# A helical minibinder against a SnoaL-like domain

The starting design, a 91-residue minibinder, laid helices 1 and 3 across the strands of a SnoaL-like domain-containing protein from leotiomyceta.

Target: MSYVTENTKWMSDQITGNTKDLVARFYELADSKQSDAGQLMATEVFSEDAVLFTPGGTYKGFTEISKCRDNAWATVTSRKHTLSKVFSGHGDKDTEELVLFGSVRMTLSKGESHDSAFVAHIKLKSSAFSAIQPRISSMEVYAITSPSSA

Starting design: MLSEDERLEILEKLIRLAKIVYRMYRENRKKGNEESKESFENKADIKFEEFRREYLNKKLNSEDLMDKFERLVDELIEEVDDEDDEEEERQ

This is the structural model for those sequences.
């Protein structure tokens, strides 16, 4: 079980295990210092034509998303995302729509730690018959505090 | 530090998002006829206007805004759950 979703309340019993794993994978990569974390987001998490809207920037398509973590660790030494609640509904044309509530604990280069609340609105593309994992086609992140690098 | 305009923009986006969450949750619960749904949505709109007014009048900081937003959403969800329980008890 991923630490991201360990204590998550899933507000619908229709949310599949593959969808839960996908959402957890996104935040695990967001918390990862691997140099290829952005590339892994683009290949494993997002669809080819996906759009990621964050307070720190908007990334459209595979190439931009693959680079979205390039500056993530400039002033932040650690991140840990956790999700508290996830709501689900049907979107347009075989899409699933989610709203995620969560928090991120960030430790800054000076050693200070801060917790920040966020909400994310996600649209997924899913395969009705395939073993292919679902992909995020649209993700919009809302945070009140000034955005750190995404 | 966010400007007043930036904070107002976030407030309106959060309210729009709460409306989406409310729709999702009611649809998952398959709640009510259209007349009941319309009346409940009007009550939710009143709560959103009260939340907006509280934020503007008290100038809540960003941390308080997210906490109160989450509580507002929880409140709306509880009202949907409570309405379902009452209908089941009538059977």

Binder L17, V21 and M24, on helix 1, covered target residues from Y142 across V99 to F87. Helix 3 ran from the target's I144 loop past F101, and its D74 formed a salt bridge with target K85. All structures and outcomes here were computed rather than measured, so real binding may differ.

Each candidate carried swaps in the binder and was compared with the parent sequence, the best design up to that point.

## The two helices across the sheet

M24Y left the predicted hold on the target about as it was. Tyrosine kept methionine's contacts with target F87, S88 and G89 and hydrogen-bonded to E97, but gave up L98 and V99, perhaps an even trade.

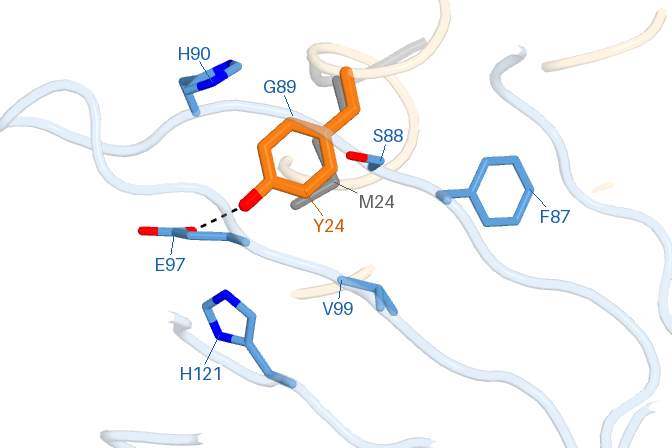
M24Y beside target F87, E97 and V99, with the old side chain gray, the new one orange and target residues blue. In every panel, a dashed line is a polar contact in that particular model; the text counts only contacts that most of the models share.

With L17P and R23F together, predicted binding fell far below the parent sequence's, and the binder could not be placed reliably. Leucine had covered target V99, V119, H121 and Y142, whereas arginine had no stable partner. A helix-breaking proline was the likelier culprit, though neither swap was tested alone.

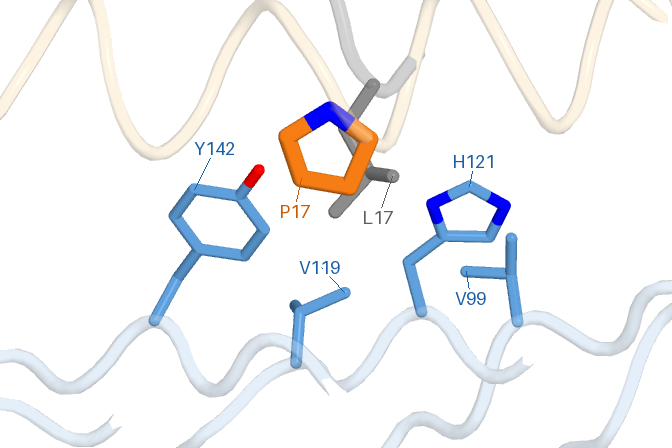
L17P with target V99, V119, H121 and Y142.

The L65F and K68G candidate was expected to bind about as well as the parent sequence. Phenylalanine met target I144 as leucine had, and position 68 stayed out of the interface. Binder S62 gained a hydrogen bond to the I144 backbone, without evident benefit.

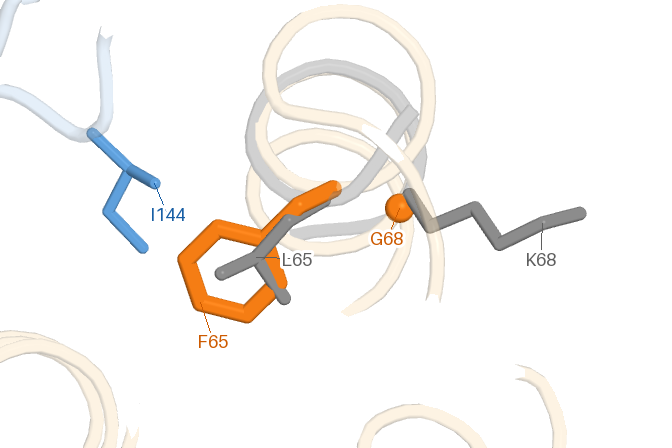
L65F and K68G, shown with target I144.

V21D was predicted to bind far more weakly, and no trustworthy pose emerged. Valine had sat against target F87, V99 and F101, where a carboxylate would probably lose its water without finding a compensating partner.

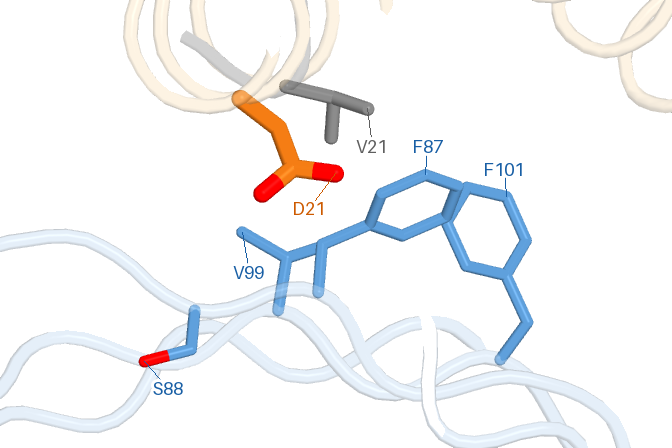
V21D laid onto the earlier design's pose, with target F87, V99 and F101.

## The patches around target F87 and Y142

M24F with M66F tightened the predicted hold, and this candidate became the parent sequence. F24 lay along target F87, S88, G89 and E97, releasing L98 and V99. F66 kept methionine's contacts with target A117, F118 and I144 and reached Y142 and A143 too, while binder R23 gained a hydrogen bond to the target's H90 backbone. Broad rings plausibly suited these surfaces, but neither swap could be credited separately.

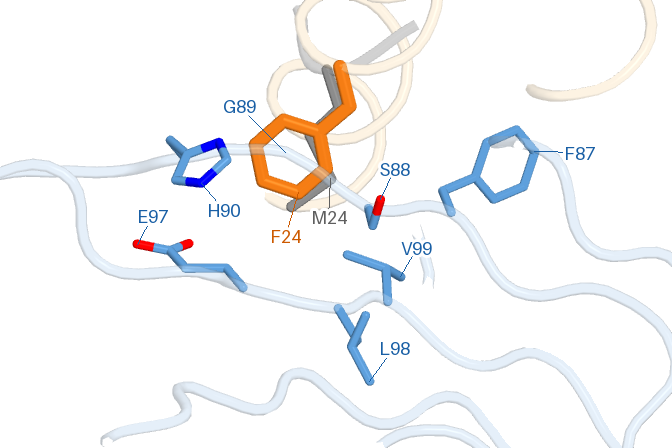
M24F with target F87, S88, G89 and E97.

L17Y sent modelled binding sharply down. Tyrosine retained target H121 and Y142 and hydrogen-bonded to E140, but left V99 and V119. Binder L14 picked up V119, while binder Y25 lost target F87. The new polar contact apparently could not replace leucine's hydrophobic fit.

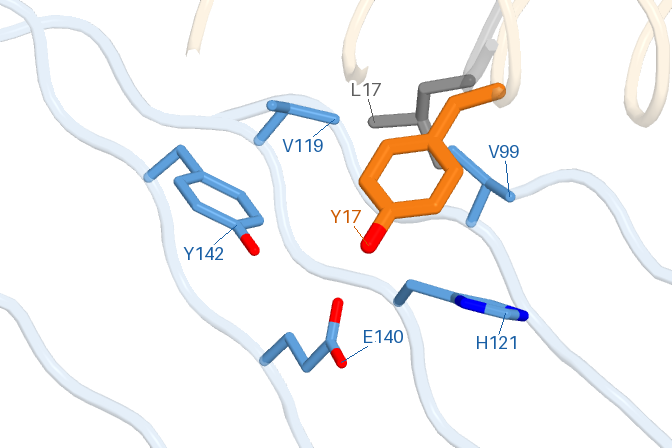
L17Y among target V99, V119, H121, E140 and Y142.

The candidate carrying L2F and F24A was predicted to bind less avidly than the parent sequence. Position 2 went from grazing the target's loop to resting against I144, but A24 reached only G89 and H90. Binder L17 lost target V119, Y25 lost F87, and R23 lost its hydrogen bond. Shortening residue 24 may have loosened helix 1, although L2F could have contributed.

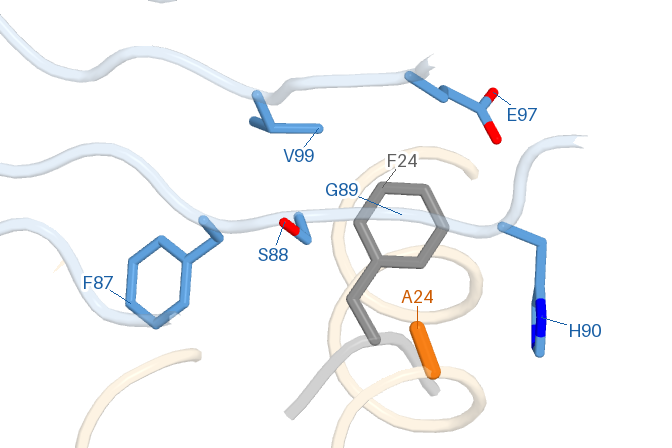
F24A with target F87, G89, H90 and E97.

V21A was predicted to bind about as strongly as the parent sequence. Alanine kept target F87 and V99 but lost F101, while binder L14 and I20 picked up target V119 and V99, respectively. Neighbouring residues seemed able to compensate for a smaller side chain.

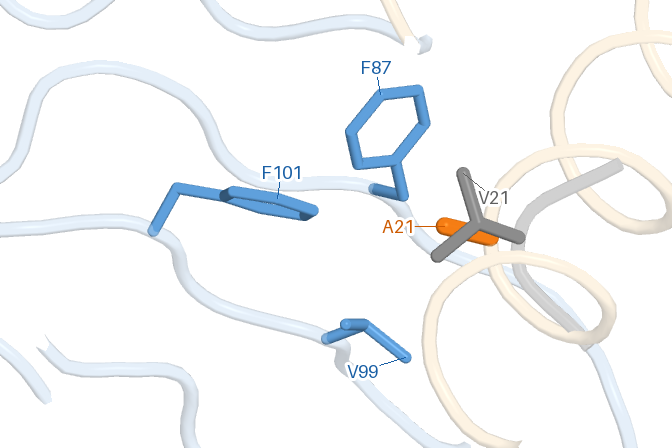
V21A with target F87, V99 and F101.

N28A with N61T left the computed hold essentially unchanged. Alanine gave up the hydrogen bond to the target's S88 backbone and only brushed M11 and S12, and position 61 had no lasting contact before or after. That hydrogen bond therefore looked dispensable.

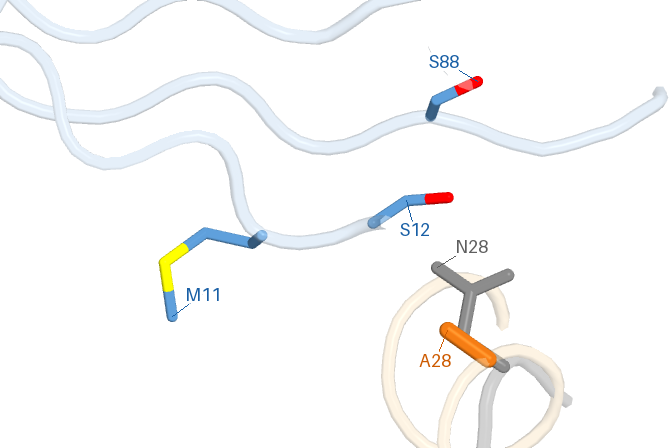
N28A with target M11, S12 and S88.

L17R brought predicted binding down. Arginine hydrogen-bonded to target H121 and Y142 and formed a salt bridge with E140, yet abandoned V99 and V119, with binder L14 again taking up V119. As with tyrosine, polar gains seemed a poor exchange for leucine's nonpolar coverage.

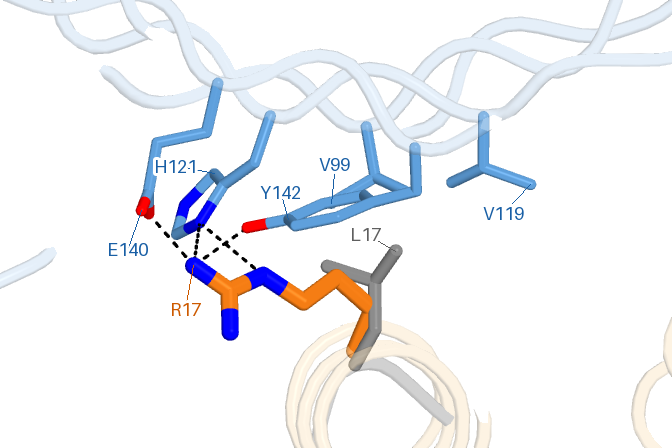
L17R among target V99, V119, H121, E140 and Y142.

The V21P and S62T candidate was expected to bind far less avidly. Proline kept only target F87 of valine's partners, and binder R23 lost its hydrogen bond, while threonine met target I144 as serine had. Distortion of helix 1 by proline was a reasonable explanation, though the pairing left it unproven.

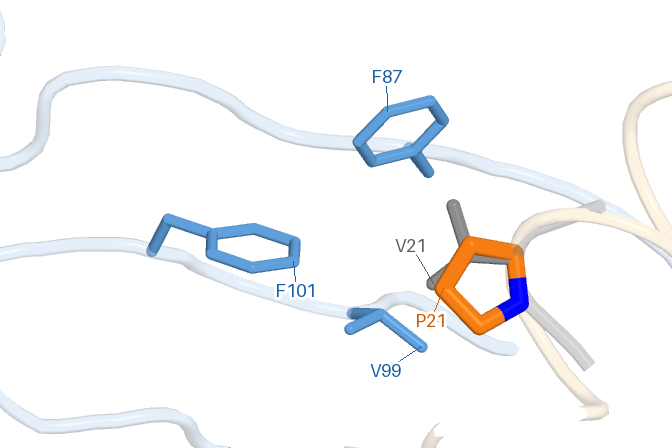
V21P with target F87, V99 and F101.

## The target's I144 loop and the adjoining strands

S62E was predicted to bind more strongly and became the parent sequence. Glutamate preserved serine's contact with target I144 and added a hydrogen bond to T145. Its extra length probably let it lie against the isoleucine while presenting its carboxylate to the threonine.

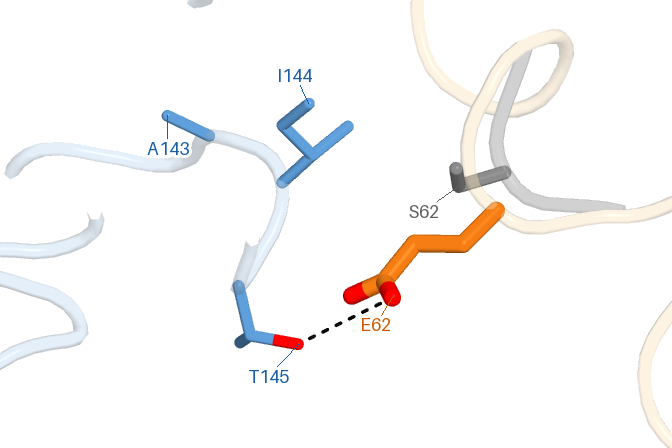
S62E beside target A143, I144 and T145.

V21T with F51M left the modelled hold much as it was. Threonine kept target F87 and let go of V99, which binder F24 picked up; position 51 stayed off the target. Binder L14 lost target Y142, and E70 lost its S84 hydrogen bond and its packing against K85. Threonine, uncharged and shaped like valine, appeared tolerable despite these shifts.

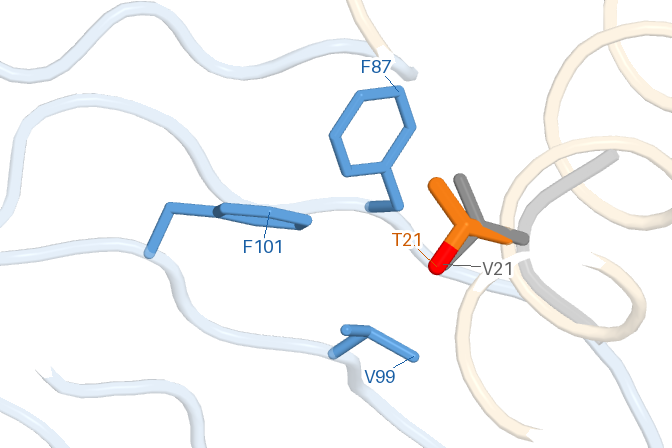
V21T with target F87, V99 and F101.

With E63K, predicted binding stayed flat. Both side chains merely skimmed target I144, which probably explained why reversing the charge mattered so little.

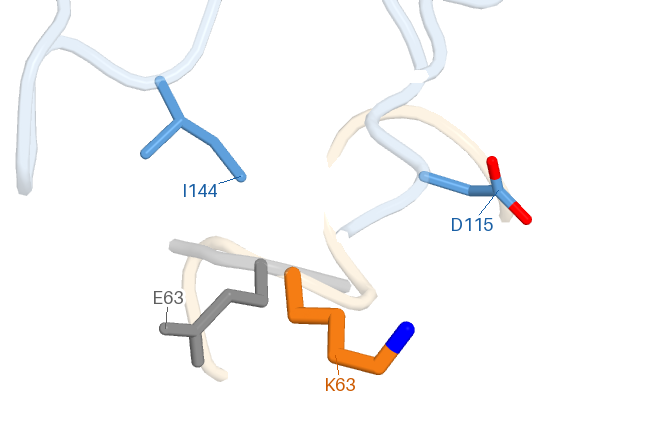
E63K with target D115 and I144.

The L17H and N28F candidate was expected to bind far less avidly, and its position on the target was uncertain. In the parent sequence, leucine had touched target H121 and Y142, and asparagine had bonded to the S88 backbone. Histidine fitted the poor showing of other replacements at 17, but added bulk at 28 might also have hurt.

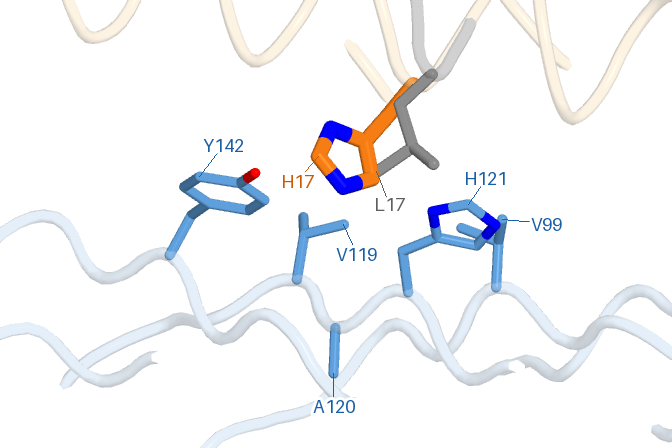
L17H with target V99, V119, H121 and Y142.

F24K with F66Y was computed to bind about as strongly as the parent sequence. Lysine kept target S88 and G89 but exchanged F87 and E97 for H90, while tyrosine traded I144 for V119. Binder R23 and N28 lost their hydrogen bonds and E70 its packing against target K85, whereas I20 gained target E97 and V73 gained F87. These changes may have offset one another, and they suggested that position 24 did not strictly need a ring.

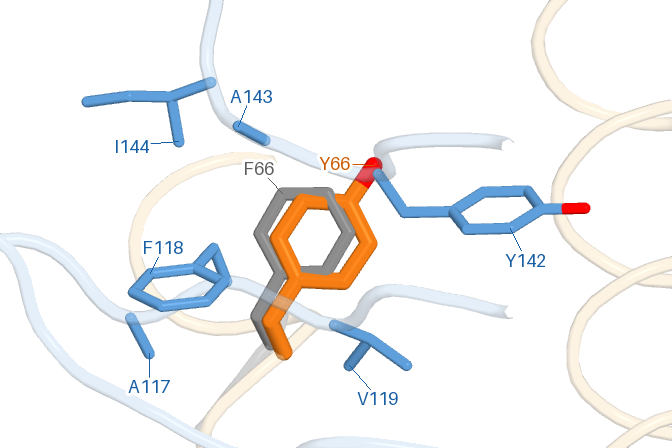
F66Y with target A117, V119, Y142, A143 and I144.

K13M with E62L left the predicted hold far looser. Methionine stayed against target Y142 and leucine against I144, but the salt bridge to E140 and the hydrogen bond to T145 disappeared. Binder L14 also lost target Y142 and E70 lost S84, while R16, F66 and V73 gained Y142, V119 and F87, respectively. Removing the polar anchors probably outweighed those gains, though the cost could not be divided between the swaps.

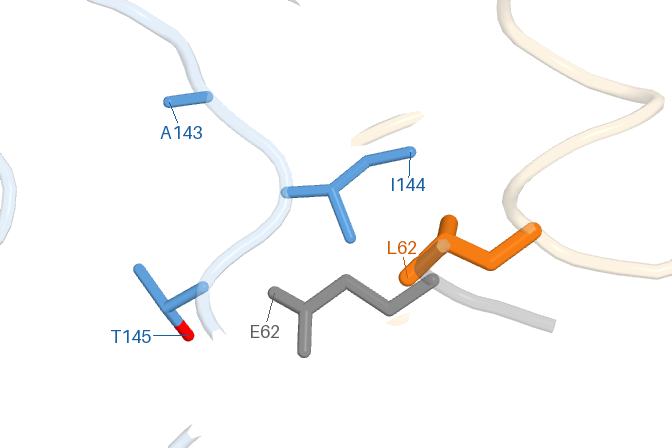
E62L beside target A143, I144 and T145.

## What the target wants from a binder

The best design carried M24F, S62E and M66F. It ranked far above the starting design in the predictions, with a confidently modelled interface.

Final design: MLSEDERLEILEKLIRLAKIVYRFYRENRKKGNEESKESFENKADIKFEEFRREYLNKKLNEEDLFDKFERLVDELIEEVDDEDDEEEERQ

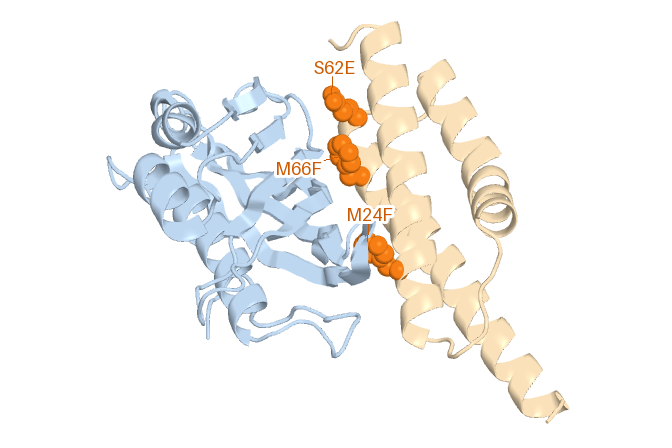
The whole final complex, with the target pale blue, the binder pale orange and side chains that differ from the start as orange spheres.

The predictions favored a largely hydrophobic interface with polar contacts around it. On helix 1, that meant leucine at 17, by target H121 and Y142, and a small uncharged residue at 21, by F87, where valine, alanine or threonine served. Position 24 did best with a long or aromatic side chain along target S88 and G89, and 66 with a ring near A117 and Y142. The phenylalanines at these positions gave their gain as a pair.

At the margins, the predictions favored glutamate at 62, reaching target T145, and less certainly lysine at 13, paired with E140. Binder F69, E70, V73, D74 and I77 lined the target's K85, F87 and F101 region but were never varied.

The changes to avoid were aspartate at 21 and tyrosine or arginine at 17, even though the latter two added polar contacts. On evidence from paired swaps, the predictions also disfavored proline at 17 or 21, histidine at 17, alanine at 24, and making both 13 and 62 hydrophobic.